The target was a helix-turn-helix protein from Segatella oulorum.

Target sequence: MEKVIMKAARTDNGYCCACDLIPRWVVAYDGDINGFKDYVKESIEFYVEGRKKDGEPYNPIFDGKYCIVYDFDIPTLLDYYRGIFSFAALQTITGINQKQLAHYASGSSSPRPKQISKIKDGLRKLAKDIEMVTV

Starting antibody Fv, numbered sequentially along each chain: VH: EVQLQQSGAELVKAGASVKLSCPASGLISRVDTIHWVKQRPEQGLEWIGRIMGRNGITKFDPKFQGKATITADTSSNTAYLQLSSLTSEDTAVYYCAREYIFGLDYWGQGTTLTVSS VL: DIQMTQSSSSFSVSLGDRVTITCKATEDILYQLAWYQQKPGSAPRLLISGADELKTGVPSRFSGSGSGKDYTLSITSLQTEDVATYYCQQNLLGSATFGGGTKLEIK

Predicted structure:
Amino acid sequence: MEKVIMKAARTDNGYCCACDLIPRWVVAYDGDINGFKDYVKESIEFYVEGRKKDGEPYNPIFDGKYCIVYDFDIPTLLDYYRGIFSFAALQTITGINQKQLAHYASGSSSPRPKQISKIKDGLRKLAKDIEMVTV
Amino acid sequence: EVQLQQSGAELVKAGASVKLSCPASGLISRVDTIHWVKQRPEQGLEWIGRIMGRNGITKFDPKFQGKATITADTSSNTAYLQLSSLTSEDTAVYYCAREYIFGLDYWGQGTTLTVSS
Amino acid sequence: DIQMTQSSSSFSVSLGDRVTITCKATEDILYQLAWYQQKPGSAPRLLISGADELKTGVPSRFSGSGSGKDYTLSITSLQTEDVATYYCQQNLLGSATFGGGTKLEIK
């Protein structure tokens, strides 16, 4: 299954994203993350249908089976998971001090690549652990 | 075909309120957004605000906060602009326009509002 | 708030001229810029979206360019029907701010 990467960020009232496969297009949505994901899916469909109607080119990946993968900036990623986890829990997950995580979330400090890797690897490890635990 | 058929001209006294309508043929779909734009006589275009069809959430230019209210009725496929505490500065043509990916591609014909003393 | 400034409020032009209208944003608007044509008594008409993409049915003598904060509308070989007022508009993040407009007048 092909992956469509949407580079996404938090805005004052919602989210925005862009994708290399649709040059110069920025999608903006006011509302929660779930509404944003639905809006992005619907907006891609609208774009593709409009291009077809006008006989204009578009990336053929959208004619097949694909999934949308969101690539958040670090403040957006941490804010997304703060709706689920405290900074203390995120410290346990990532190995990064919760005070530092709060600075990353606010944007007052930017993580270096090694710290970004800790965040990503911690969350991936948790996702795998969740798949192996049942009730 | 999308068409925005705005309500007819309005003559209203200062201090009153008015509600302008923008019925759409076609649909205010979940991805459509309706914008309202003001144009005073011999002046440029001023963005008032917009409403998202997906969730009814509005956004306004700061100059129109408290002056303008934008609503939509999905059952009648109509967007509305309400203006309160009218003054002579509100005398203008008011356009509704649909945002379709990358721009305002369909515009209503405009509603002329005249505010009398 | 993002503000849009058009370089001139009016141009005196002759038929056949090349006309260039510039538009400057106060912030990077990531190509989220549209150009509109408006004739007296009519609603604006979308000409160009995404800074450089012509809307279907717009003559090829119109073109858009630019990036960052600085954008340009060009009309090659001006025709009678191109005499109008032109507006730029940023549409980043769900807002829509217009430039002040540029009126083309025949000398």

All structures and binding effects described here were inferred by computation, not observed in experiments.

The first mutant combined heavy T33S/F102L with light Y31E/L93I. Heavy Thr33 had grazed the target's Tyr39, heavy Phe102 had packed on its Trp25 and Tyr47, light Tyr31 on its Arg24, and light Leu93 on its Thr11 and Cys16. These changes were expected to weaken the complex greatly. No reliable pose emerged, perhaps because two aromatic contacts were given up at once.

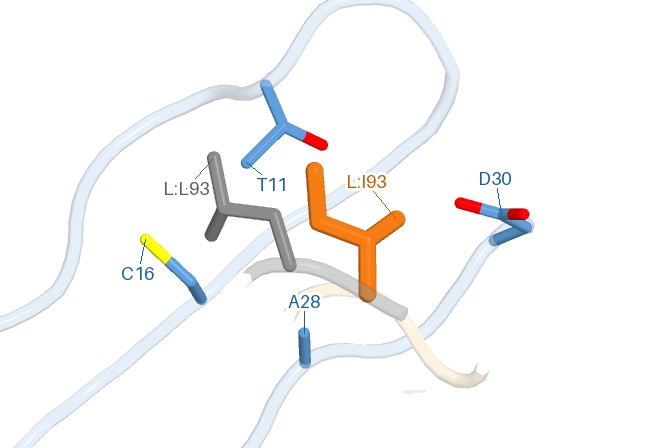
Light L93I beside Thr11, Cys16 and Ala28, with the old side chain gray, the new one orange and target residues blue. In every panel, a dashed line is a polar contact in that particular model; only those that persist from model to model count as bonds in the text.

Heavy Y100H with light G94Y replaced a tyrosine resting on target Phe46 and a glycine just reaching target Ala28. After these changes, the binder was predicted to bind more loosely. Heavy His100 still met Phe46, and light Tyr94 added packing on target Ala28 and Asp30, so the contacts did not explain the decline.

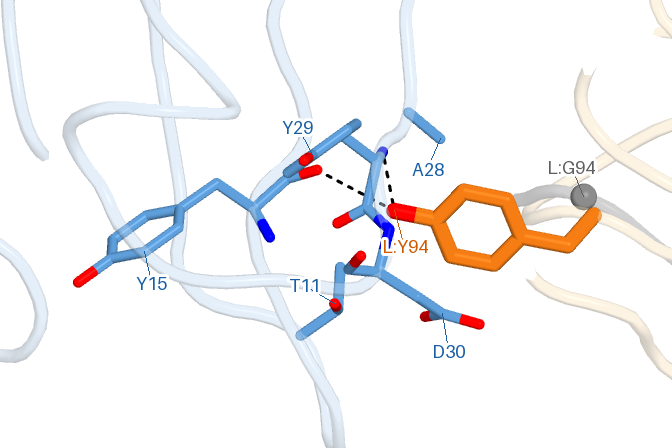
Light G94Y near target Ala28, Tyr29 and Asp30.

Heavy Y100R/I101T/F102P with light Q32N rewrote the CDR-H3 stretch covering target Trp25, Phe46 and Tyr47, and shortened a glutamine that hydrogen-bonded to the target's Arg24 backbone and touched its Val26. Predicted engagement waned sharply. There was no dependable pose; that aromatic patch probably needed more hydrophobic cover than the new loop offered.

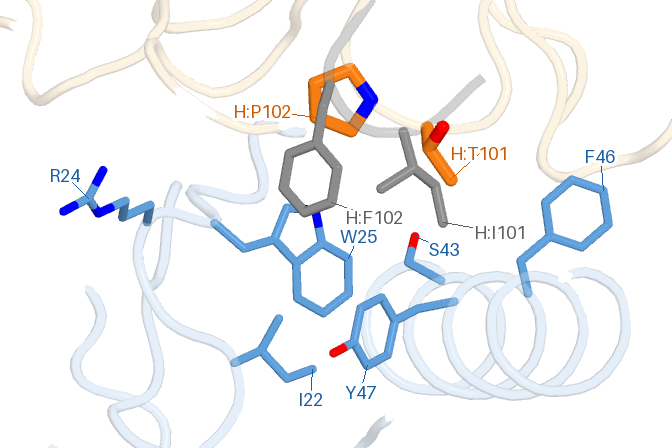
Heavy F102P and I101T laid onto the parent's pose, near target Trp25, Phe46 and Tyr47.

In heavy V31I/M52Y/R54Y, the valine had packed on target Tyr39, Glu42 and Phe46, the methionine on Tyr29, Asp30 and Tyr39, and the arginine had salt-bridged Asp38 and Glu42. Computed affinity fell far below that of the parent sequence. The mutant could not be placed confidently, plausibly through crowding or loss of the positive charge.

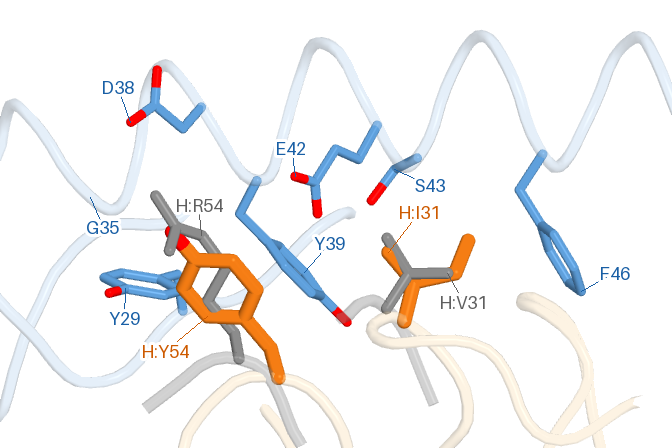
Heavy R54Y and V31I near target Asp38, Tyr39 and Glu42.

Heavy R54H with light Y31N/G50S changed that arginine again, along with a tyrosine packed on target Arg24 and a glycine grazing it. With these changes, modelled binding went down. Heavy His54 hydrogen-bonded to target Tyr29 but made neither salt bridge. Light Asn31 lost Arg24, while light Ser50 bonded to its backbone. The new hydrogen bonds apparently could not replace the lost charge pairing and packing.

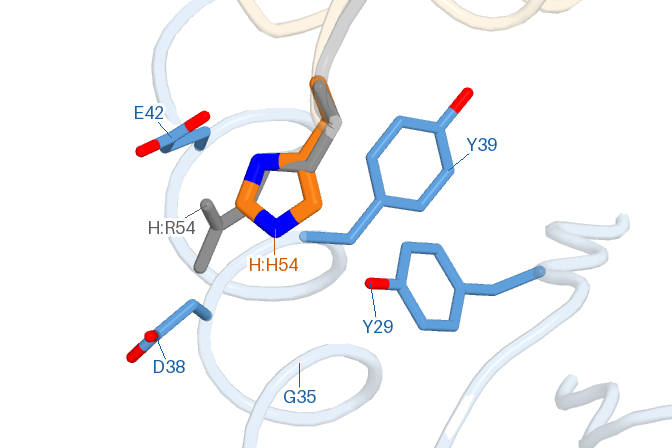
Heavy R54H among target Tyr29, Asp38 and Glu42.

Heavy D32Q/T33N altered two CDR-H1 residues that only brushed target Phe46 and Tyr39, respectively. The pair was expected to strengthen the complex, and became the parent sequence. Heavy Asn33 hydrogen-bonded to Tyr39, while heavy Gln32 remained peripheral. Either that bond or the removal of a negative charge near an acidic target helix may have helped.

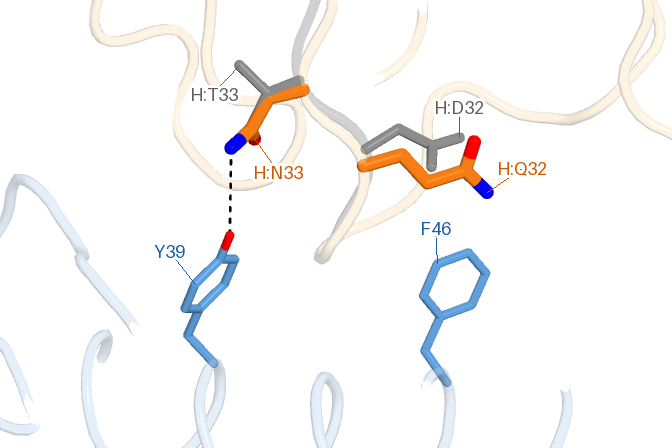
Heavy T33N and D32Q beside target Tyr39 and Phe46.

Heavy I34M/M52Q/G53H/I101P changed two residues without steady contacts, plus the methionine on target Tyr29, Asp30 and Tyr39 and the isoleucine on Trp25 and Tyr47. Afterwards the binder was predicted to bind tighter, and all four changes were carried forward. Heavy Gln52 hydrogen-bonded to the target backbone at Ala28 and Asp30, as an amide can along a strand edge, and heavy Pro101 packed on Trp25, Phe46 and Tyr47. Heavy Met34 and His53 made no lasting contact. CDR-H1 also seemed to resettle: heavy Val31 lost its packing, heavy Gln32 reached target Tyr39 and Ser43, and heavy Arg30 paired with Glu49. No single change could be credited.

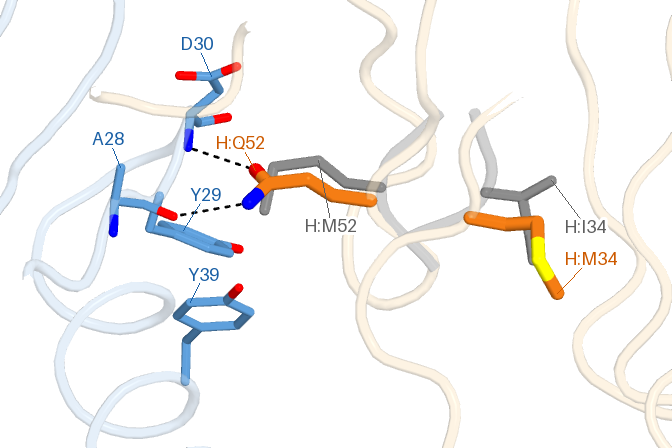
Heavy M52Q and I34M, with target Ala28, Tyr29 and Asp30.

Heavy R98S with light D52K/T56S removed an arginine lying on target Phe46, an aspartate paired with target Arg24, and a threonine hydrogen-bonded to target Glu56. Modelled engagement waned. Heavy Ser98 lost contact, light Lys52 hardly met Arg24, and light Ser56 touched target Asp54 instead. Heavy Tyr100 also lost its bonds to the target backbone. Replacing a salt bridge with like charges probably contributed.

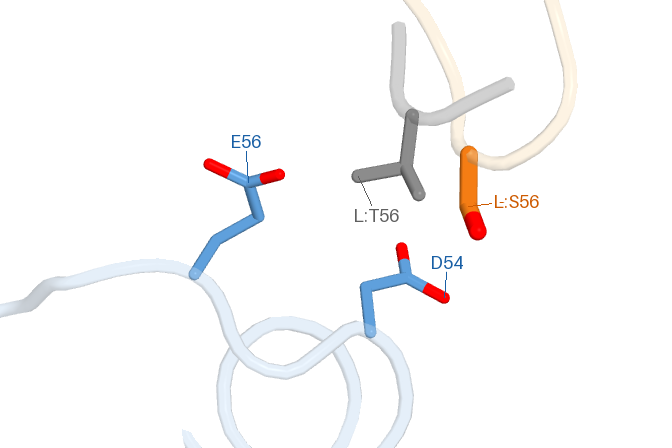
Light T56S near target Asp54 and Glu56.

Heavy R50Y/R98H with light D52S/L93Y replaced, in order, the partners of target Asp30, Phe46, Arg24 and the Thr11, Cys16 and Ala28 patch. Predicted affinity fell steeply against the parent sequence. Light Tyr93 kept the packing and light Ser52 hydrogen-bonded to Arg24, but heavy Tyr50 and His98 only skimmed their partners. Losing both salt bridges, and that of heavy Arg30 to target Glu49, was a likely cause.

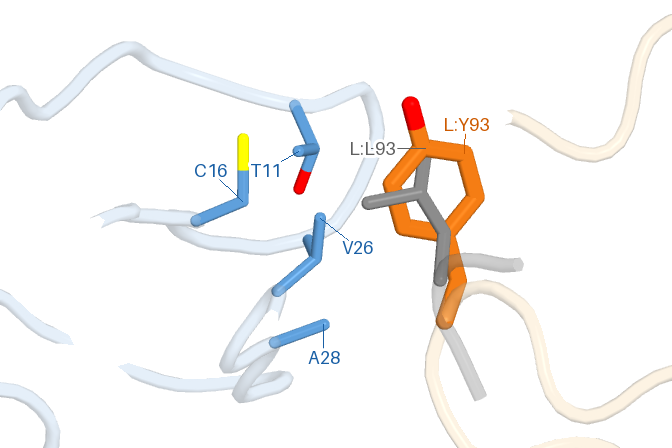
Light L93Y against target Thr11, Cys16 and Ala28.

Heavy Q32L/Q52K/P101R with light D52W replaced the glutamines bonded to target Ser43 and to the strand backbone, the proline on the aromatic patch, and the aspartate paired with Arg24. Computed binding went down markedly. No credible pose remained; a charge forced into the aromatic patch may have been partly responsible.

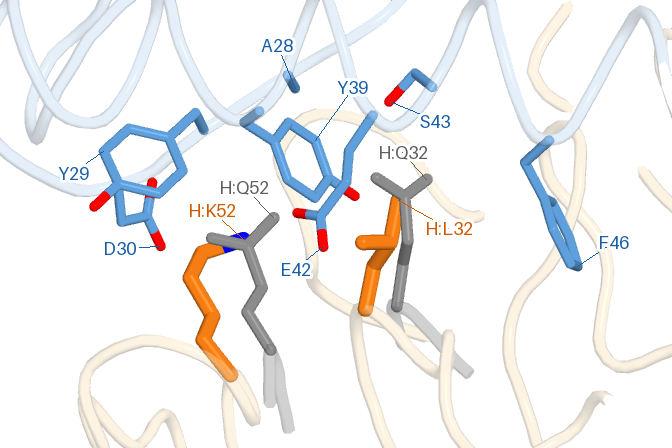
Heavy Q32L and Q52K near target Ala28, Asp30, Tyr39 and Phe46.

Heavy R98A with light L93V trimmed side chains that had packed on target Phe46 and on Thr11, Cys16 and Ala28, respectively. This was expected to weaken the complex severely. The pose became uncertain, suggesting that at least one site needed a longer side chain.

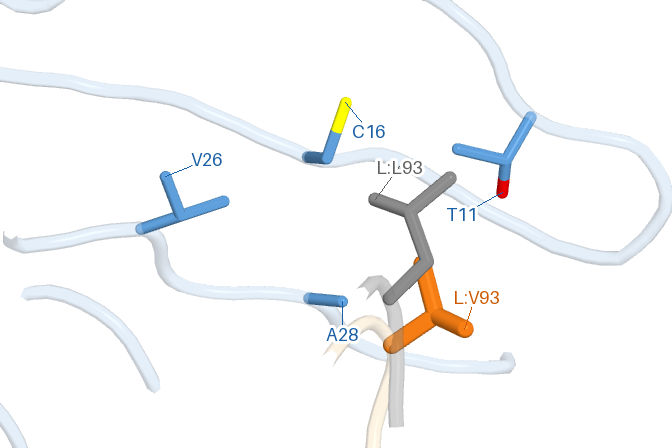
Light L93V facing target Thr11, Cys16 and Ala28.

Heavy R30G/Q52K/P101M removed an arginine bridging target Glu45 and Glu49, along with the strand-binding glutamine and the proline on the aromatic patch. The binder was then expected to bind far more loosely. It had no trustworthy pose, and the lost charge pairs or a more flexible backbone could have been to blame.

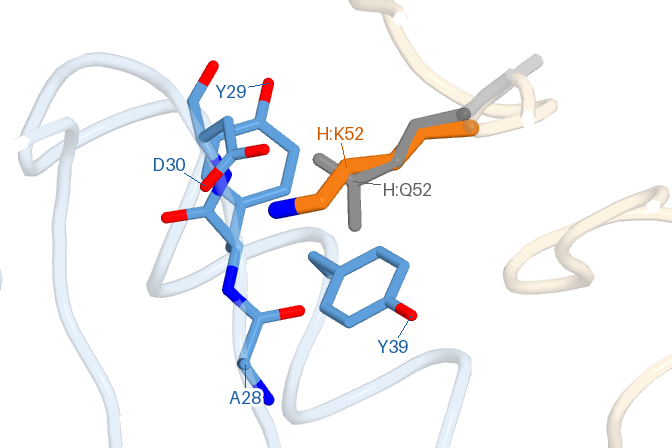
Heavy Q52K laid onto the parent's pose, beside target Ala28, Tyr29 and Asp30.

In heavy Q32R/N55R/I57V, the glutamine had touched target Tyr39, Ser43 and Phe46, the asparagine Tyr29 and the Asp30 backbone, and the isoleucine Asp30. Predicted engagement dropped steeply. Heavy Arg32 and Val57 kept their contacts. Heavy Arg55 traded its backbone bond for salt bridges to target Asp38 and Glu42, while heavy Arg54 lost Asp38, so the arginines may have competed. Heavy Arg98 also left Phe46.

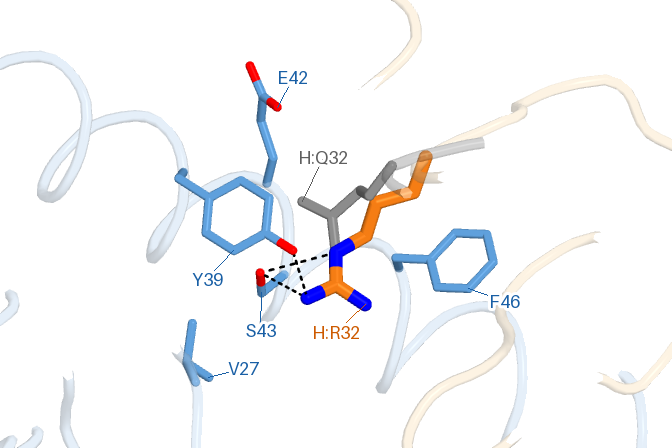
Heavy Q32R among target Tyr39, Ser43 and Phe46.

Heavy Q32L/N33R with light L30R changed the same glutamine, the asparagine bonded to target Tyr39, and a leucine with no stable contact. Computed affinity rose, and this mutant became the parent sequence. Heavy Leu32 packed on target Tyr39, Glu42, Ser43 and Phe46. Heavy Arg33 bonded to the Ala28 backbone, which heavy Gln52 released, and light Arg30 stayed clear. Leucine plausibly suited the helix face, although Q32L had not sufficed alongside different changes earlier.

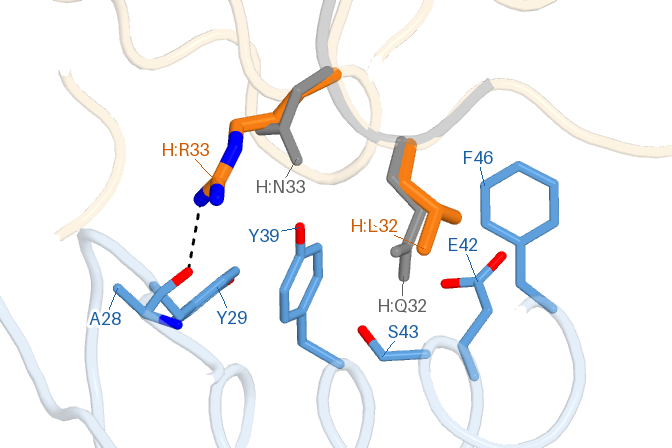
Heavy Q32L and N33R with target Ala28, Tyr39 and Phe46.

Heavy L32D/F102I replaced that leucine and the phenylalanine now packed on target Ile22 and Trp25. Modelled binding went down a long way. Heavy Asp32 made no steady contact, heavy Ile102 kept only Trp25, and neighbouring CDR-H1 bonds to target Glu45 and Glu49 were lost. A carboxylate probably fitted poorly between aromatic rings and glutamates.

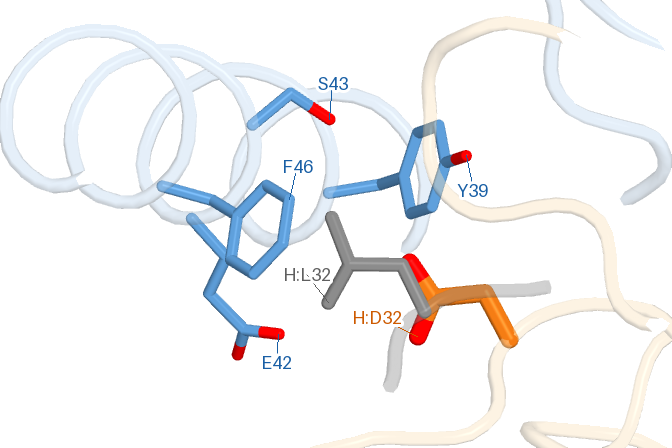
Heavy L32D near target Tyr39, Glu42 and Phe46.

The best design carried heavy D32L/T33R/I34M/M52Q/G53H/I101P and light L30R. It was predicted to bind far better than the start, with a confidently modelled interface.

Final sequence: VH: EVQLQQSGAELVKAGASVKLSCPASGLISRVLRMHWVKQRPEQGLEWIGRIQHRNGITKFDPKFQGKATITADTSSNTAYLQLSSLTSEDTAVYYCAREYPFGLDYWGQGTTLTVSS VL: DIQMTQSSSSFSVSLGDRVTITCKATEDIRYQLAWYQQKPGSAPRLLISGADELKTGVPSRFSGSGSGKDYTLSITSLQTEDVATYYCQQNLLGSATFGGGTKLEIK

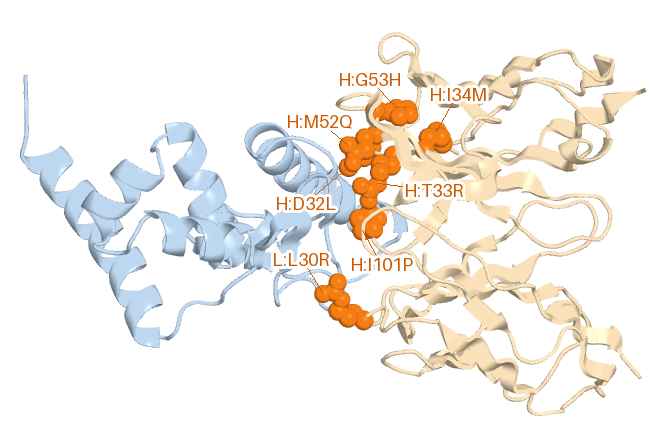
The final complex, with the target pale blue, the binder pale orange and side chains differing from the start as orange spheres.

Although changes were never tested singly, the predictions favored hydrophobic cover for the target's Trp25, Tyr39, Phe46 and Tyr47, supplied by heavy Leu32, Tyr100, Pro101 and Phe102, with heavy Arg98 also lying on Phe46. Light Leu93 suited the patch around target Thr11 and Cys16. The target backbone at Ala28 and Asp30 called for hydrogen-bonding side chains, here heavy Arg33, Gln52 and Asn55.

The predictions also favored complementary charges: heavy Arg30, Arg50 and Arg54 against the target's Asp30, Asp38, Glu42, Glu45 and Glu49, and light Asp52 and Glu53 against its Arg24 and Arg51. The changes to avoid, judging by the company they kept, were breaking those salt bridges, shrinking heavy Arg98 or Phe102, replacing light Leu93, putting a charge at heavy 32 or 101, and crowding another arginine beside heavy Arg54.